# A minibinder against a MazG pyrophosphohydrolase, one swap at a time

The target was an Oscillatoriales protein containing a putative catalytic core domain of the NTP pyrophosphohydrolase MazG; the sequence used may cover just one domain.

Target sequence: MTQLMIELIAWLTMLTIRQIFGLGVIMNFDEYQQQAEEIFQIPPSFDDSLTYITWVLGLSVKVGELSWRINQLINENNGILDYKTNLQITEVMGFILWNMTQLANELQIDLDDIAVSSLQRLIQPNNP

Starting minibinder, 63 residues: MEPEYRKYVKAHVALVIKQLSKELRKKLRKAAEEQLKDPNLSPENRDIAEIHLEIIDEIDAAE

The two are predicted to dock like this:
């Protein structure tokens, strides 16, 4: 109990320091993908077809939200990205990443491979 | 959910749902209806489940 309280206080202190100094938690794709799987796993008895499409539907919801928030940024903020809007868009992009990651987990695809493959394609000499 | 925001979400979700087989749409309807029976379902997830059902109803009515 006392050791757990010390760890909790240290965690809360670290979060406060990061906010004050603008330091983010450094996380790689493998760590994110592993933590996403630990947060939520669809039961093995669930229909596989519905499992895959559930993540795609979640992705489409968040793309719709992103589209709306970008539209609001252009039309009401004159393209000025204030702190509140930055946080809202960052959160939505986080949920887009979450749905893509959960689909990757169901398909047994590593996020690192997705990222490397994407960049390798983009830096090909014949890719404009 | 704000009405204009809801339109953006529904439009994007509809693109996915309209491509599903009739069989998969039936499974999705059942899943959404089960979600709506949960009294602890968040307001956001309730809105999303309702959007799914609206789209499915519109597709089924057109068929």
């Amino acid at each position: 109990m006392t050791q757990l309280m010390i760890e909790l206080i240290a965690w809360l202190t670290m979060l406060t320091i990061r906010q004050i100094f603008g330091l983010g938690v450094i996380m790689n794709f493998d760590e994110y993908q592993q933590q996403a799987e630990e947060i939520f796993q669809i039961p093995p008895s669930f229909d596989d077809s519905l499992t895959y499409i559930t993540w795609v539907l979640g992705l489409s919801v968040k793309v719709g939200e992103l589209s709306w928030r970008i539209n609001q940024l252009i039309n009401e903020n004159n393209g000025i990205l204030d702190y509140k809007t930055n946080l809202q868009i960052t959160e939505v992009m986080g949920f887009i990443l979450w749905n893509m990651t959960q689909l990757a987990n169901e398909l047994q695809i590593d996020l690192d491979d997705i990222a490397v493959s994407s960049l390798q394609r983009l830096i090909q000499p014949n890719n404009p | 959910m704000e009405p204009e925001y809801r339109k953006y979400v529904k439009a994007h979700v509809a693109l996915v749902i309209k491509q599903l087989s009739k069989e998969l749409r039936k499974k999705l309807r059942k899943a959404a209806e089960e979600q709506l029976k949960d009294p602890n379902l968040s307001p956001e997830n309730r809105d999303i489940a309702e959007i799914h059902l609206e789209i499915i109803d519109e597709i089924d009515a057109a068929e």

The site was a mostly helical stretch of the target, from Asp47 to Asn71. A hydrophobic strip formed by Leu50, Ile53, Val56, Leu57 and Val61 led past the small Ser60 and Gly64 to Trp68, which sat among the polar Glu65, Ser67, Arg69 and Asn71. The binder laid helix 1 along this surface, with support from helices 2 and 3.

The structures were modeled, not measured, so read every effect on binding as a prediction. Each mutant was made from, and compared with, the best design so far, called the reference.

## Along the target's helical face

Y8K, in helix 1, ranked far lower than the starting design. The binder's Tyr8 had rested against the target's Ser67, Trp68 and Asn71, hydrogen bonding to the last. With lysine, the binder could not be placed reliably, so there were no new contacts to interpret. A flexible, charged chain was probably a poor substitute for a flat ring.

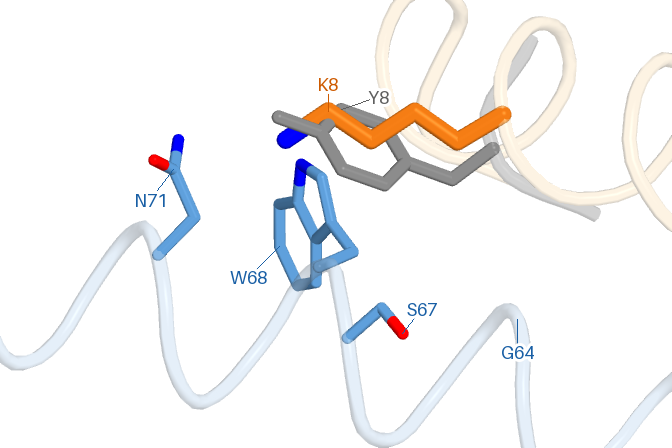
Y8K near the target's Ser67, Trp68 and Asn71, with the old side chain gray, the new one orange and target residues blue. Dashes in these pictures mark polar contacts in a single prediction; only those that persist from model to model count as bonds in the text.

L28P, in helix 2, ranked lower. The binder's Leu28 had nestled against the target's Leu50 and Leu57, whereas proline only grazed Leu57. Lost hydrophobic contact was a likely cost, and proline, which cannot donate a backbone hydrogen bond, may also have strained the helix.

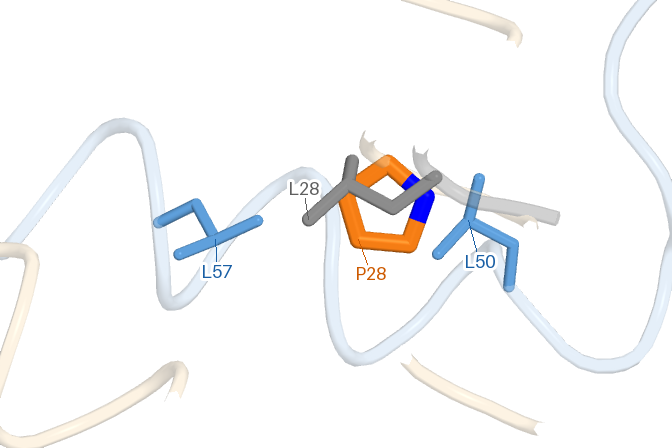
L28P beside the target's Leu50 and Leu57.

The helix 1 mutant V13Y ranked below the reference. Valine had touched the target's Val61, and tyrosine reached Leu57 as well, but the binder shifted. Its His12 gained hydrogen bonding to the target's Ser60, while its Tyr5 and Tyr8 lost contact with the target's Trp68 and Asn71, respectively. The larger ring apparently made room for itself at the expense of contacts farther along the helix.

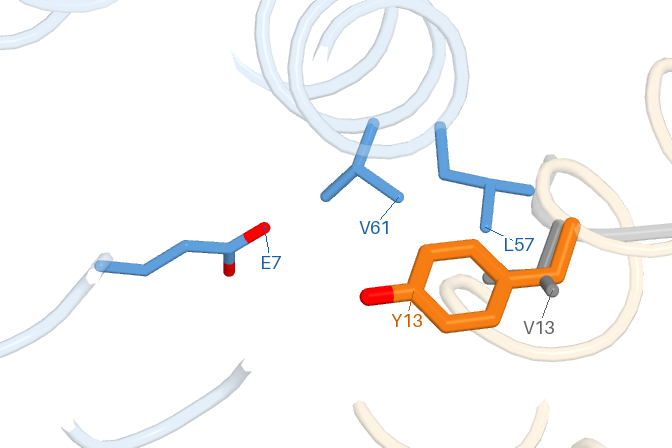
V13Y with the target's Leu57 and Val61, the old binder laid onto the new pose.

With V16W, the design ranked far lower. The binder's Val16, one turn farther along helix 1, had fitted against the target's Val56 and Leu57. The tryptophan mutant gave no trustworthy arrangement of the complex. Both side chains are hydrophobic, so excess bulk was the likelier problem.

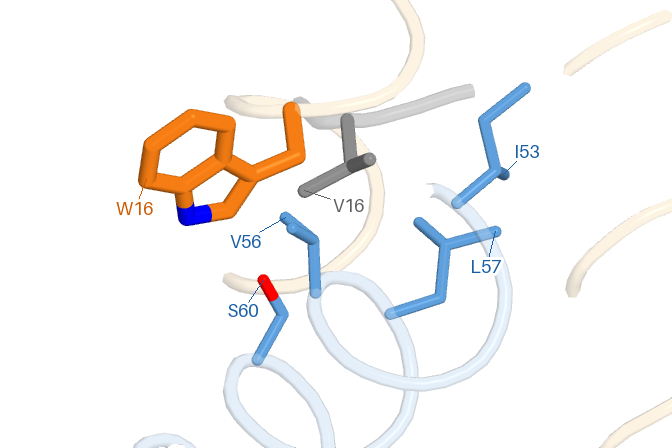
V16W among the target's Ile53, Val56, Leu57 and Ser60.

## Around the target's Trp68

Y8F ranked about level with the reference and was not kept. Phenylalanine preserved the packing against the target's Ser67, Trp68 and Asn71 without the hydrogen bond to Asn71, and the binder's His12 slipped off the target's Ser60. Since phenylalanine is tyrosine without its hydroxyl, the ring seemed to matter more than that bond.

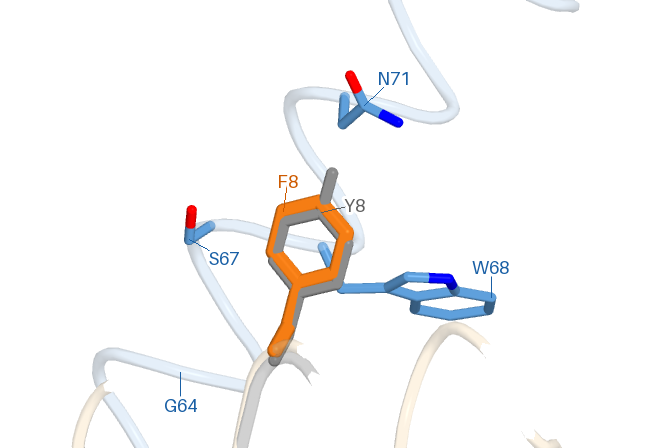
Y8F beside the target's Ser67, Trp68 and Asn71.

Y5K, near the start of helix 1, ranked far higher and became the reference. Tyrosine had lain against the target's Glu65 and Trp68, with a hydrogen bond to Glu65. Lysine kept both neighbors and formed a salt bridge with the glutamate. Its hydrocarbon stem can lie on a ring while its positive tip meets an acid, a benefit that apparently outweighed the nearby positive charge of the target's Arg69. Elsewhere, the binder's Glu4 gained contact with the target's Trp68, and its His12 lost contact with the target's Ser60.

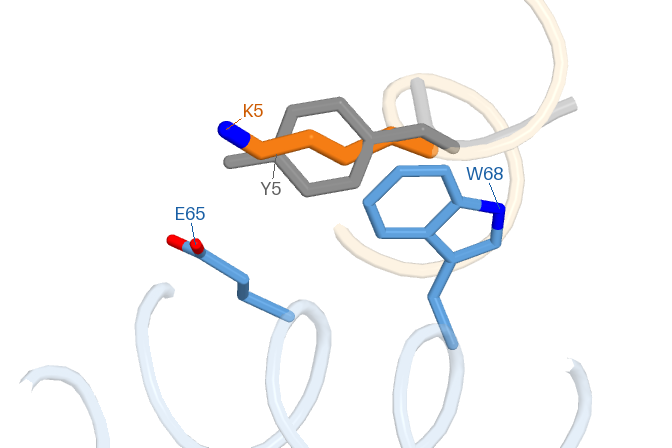
Y5K with the target's Glu65 and Trp68.

## The margin of helix 2

E23K left the ranking essentially unchanged and was not carried forward. Neither glutamate nor lysine at this helix 2 position touched the target consistently, which probably explained why even a charge reversal had so little effect.

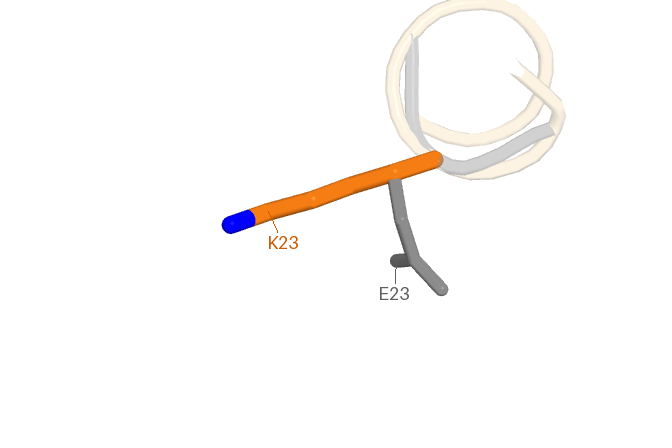
E23K, the old binder laid onto the new pose, with no target residue near enough to draw.

## Helix 1 opposite the target's Gly64

H12S ranked higher, and the reference now carried Y5K/H12S. Histidine had leaned on the target's Val63 and Gly64; serine gave up that packing and hydrogen bonded to the backbone of the target's Ser60. Glycine has no side chain and lets another helix approach closely, so a small residue may have suited this spot. This mutant alone could not separate the effect of size from that of the new bond.

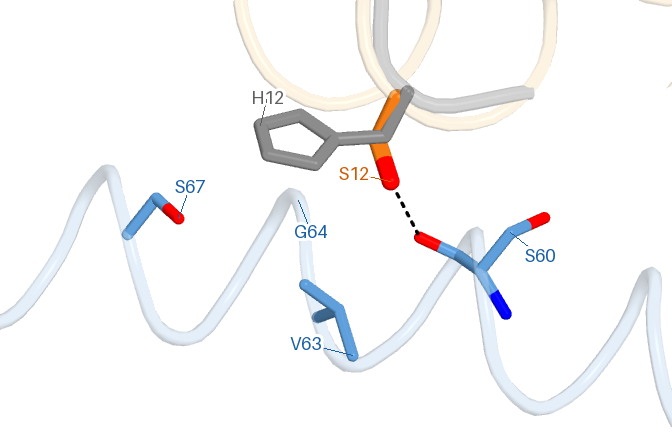
H12S near the target's Ser60, Val63 and Gly64.

Y8Q ranked lower than the new reference. Glutamine still touched the target's Trp68 but lost tyrosine's contacts with Ser67 and Asn71. The binder's Val9 and His52 picked up the target's Gly64 and Leu57, respectively, yet these gains seemingly could not replace the ring's broad face.

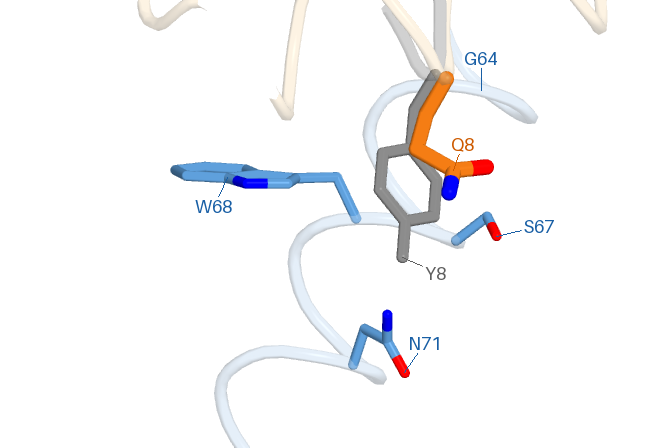
Y8Q with the target's Gly64, Ser67, Trp68 and Asn71.

S12A ranked about the same, so serine stayed. Alanine merely brushed the target's Ser60 and Gly64, and its side chain could form no hydrogen bond. That this cost so little suggested that the earlier gain came mainly from putting a small residue in place of histidine.

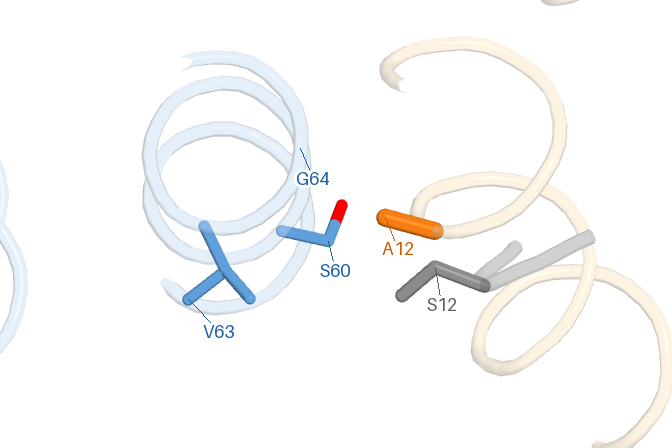
S12A near the target's Ser60, Val63 and Gly64.

## The supporting helices and binder position 8

The helix 3 swap I48M ranked lower. Both residues touched the target's Val61, and the binder's Glu44 was no longer close to the like charge of the target's Glu65, which would ordinarily help. The contacts did not explain this result.

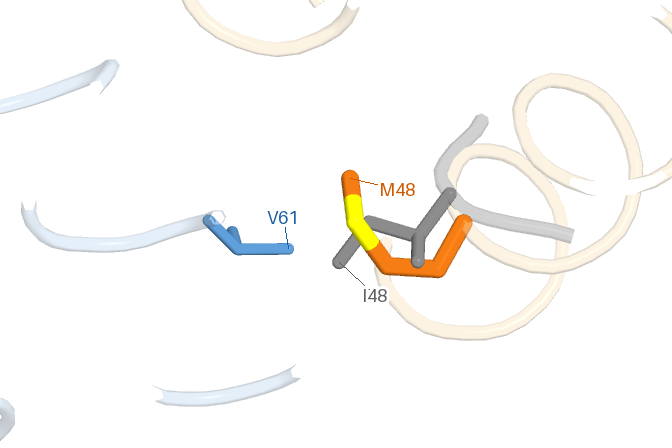
I48M beside the target's Val61.

Y8I also ranked below the reference. Isoleucine met the target's Gly64 and Trp68, and the binder's Val9 reached that glycine too, but tyrosine's contacts with the target's Ser67 and Asn71 disappeared. Hydrophobicity alone appeared insufficient without the ring's shape and reach.

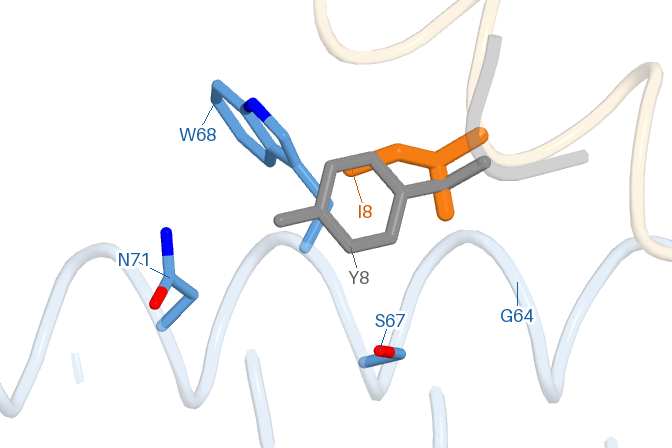
Y8I among the target's Gly64, Ser67, Trp68 and Asn71.

In helix 2, L28W lowered the ranking. In this reference the leucine touched only the target's Leu57, whereas tryptophan spread across Leu50, Ile53, Thr54 and Leu57. The binder's His52 also gained contact with that last residue. More contact evidently did not mean a better fit: together with the proline mutant, this suggested a preference for a medium-sized side chain that sits well in a helix.

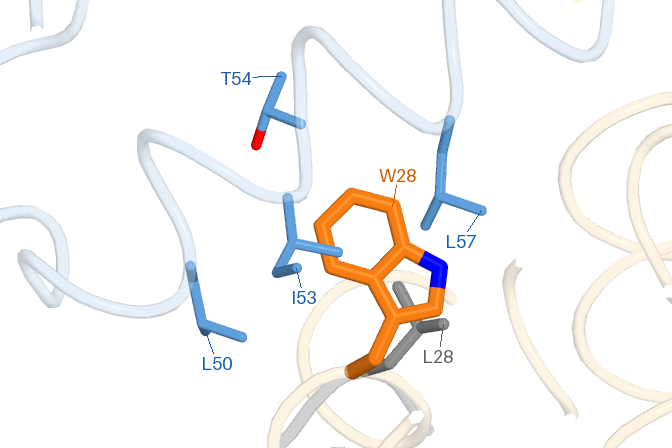
L28W with the target's Leu50, Ile53, Thr54 and Leu57.

## The polar end of the site

Y8R ranked lower. Like tyrosine, arginine lay against the target's Ser67, Trp68 and Asn71, and it hydrogen bonded to Ser67 as well as Asn71. The binder's Val9 and His52 again reached the target's Gly64 and Leu57. These contacts gave no clear reason for the drop, though immobilizing a flexible, charged chain and shielding it from water may have carried a cost.

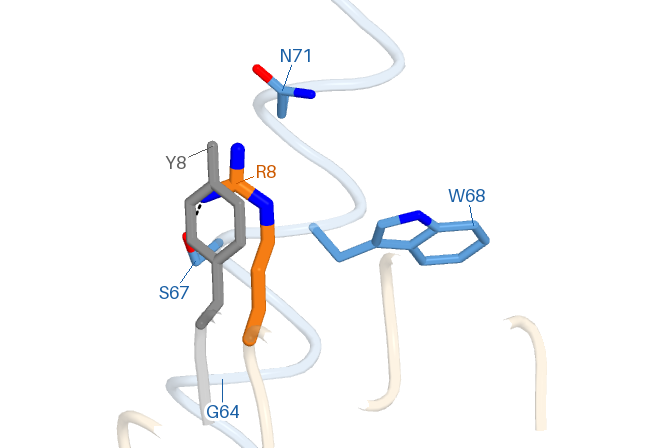
Y8R beside the target's Ser67, Trp68 and Asn71.

The charge reversal K5D ranked far lower. Aspartate still touched the target's Trp68, but lysine's salt bridge to the target's Glu65 gave way to neighboring negative charges. In helix 2, the binder's Leu24 gained contact with the target's Leu50, while its Lys27 lost packing against the target's Asp47. Read alongside Y5K, this pointed to charge pairing as the main requirement at binder position 5.

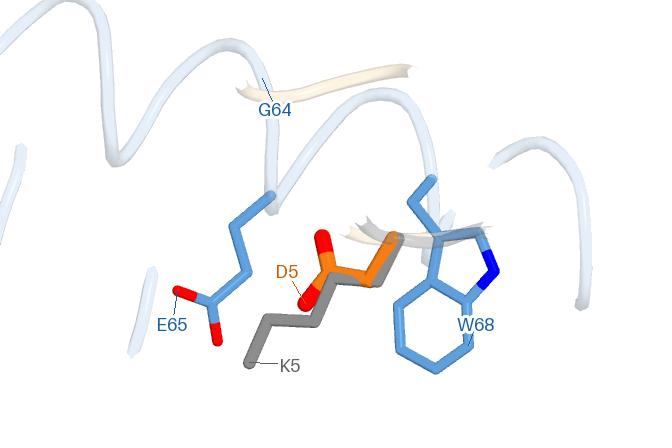
K5D near the target's Glu65 and Trp68, the old binder laid onto the new pose.

With Y8E, the design ranked lower. Glutamate hydrogen bonded to the target's Ser67 and touched Trp68, but lost tyrosine's hold on Asn71. The binder's His52 met the target's Leu57, and its Lys27 lost packing against the target's Asp47. Once more, a polar interaction did not seem to compensate for the missing ring.

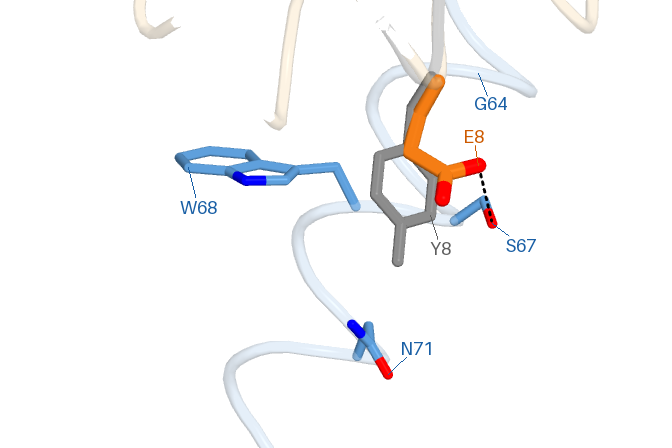
Y8E with the target's Ser67, Trp68 and Asn71.

## Helix 3 over the target's Val61

I48W ranked below the reference. Isoleucine had touched only the target's Val61; tryptophan added Leu57 and Gly58, and the binder's His52 also reached the target's Leu57. The added contacts did not account for the loss. Since methionine had also fallen short, isoleucine's compact, branched shape may simply have fitted this space better.

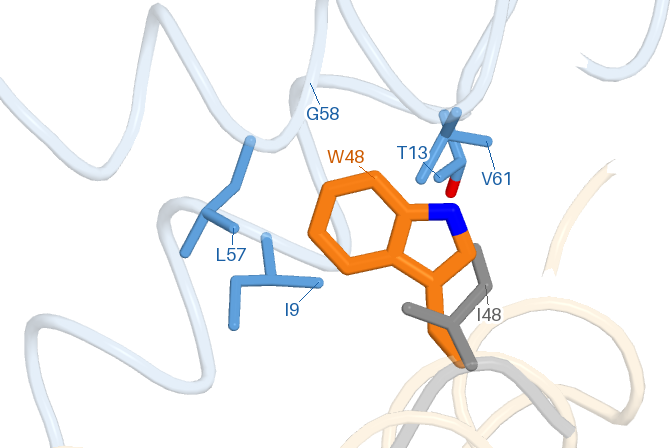
I48W near the target's Leu57, Gly58 and Val61, the old binder laid onto the new pose.

## The whole interface

The best design overall carried Y5K/H12S. It ranked far higher than the start, and its interface was predicted with confidence.

Final sequence: MEPEKRKYVKASVALVIKQLSKELRKKLRKAAEEQLKDPNLSPENRDIAEIHLEIIDEIDAAE

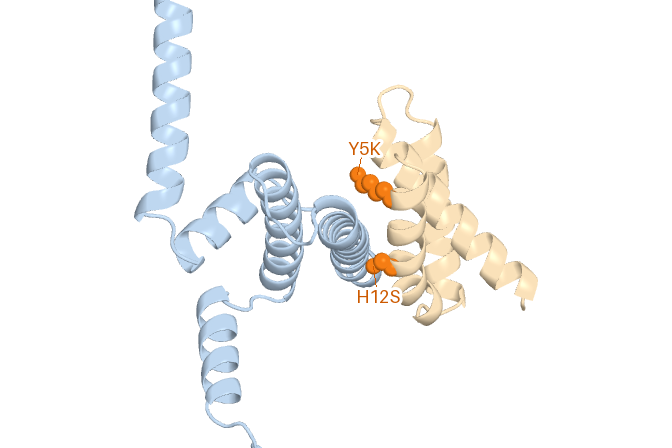
The final complex, with the target pale blue, the binder pale orange and the Y5K/H12S side chains as orange spheres.

The predictions favored a binder whose helix 1 followed the changing chemistry of the site. At the polar end, that meant lysine at binder position 5 to pair with the target's Glu65, and tyrosine or phenylalanine at position 8 to cover the target's Ser67, Trp68 and Asn71. At position 12, facing the target's Ser60 and Gly64, they favored a small residue, either serine or alanine.

Along the hydrophobic strip, they favored keeping the binder's modest aliphatic residues: Val13, Val16, Leu28 and Ile48. The binder's Val9, Ile17 and Leu20 also lined this strip, and its Lys27 and Glu44 formed salt bridges with the target's Asp47 and Lys62, although no swap tested those positions.

The predictions argued against an acid at binder position 5, a nonaromatic residue at 8, proline at 28, methionine at 48, and large rings at 13, 16, 28 or 48, even where those rings touched more of the target.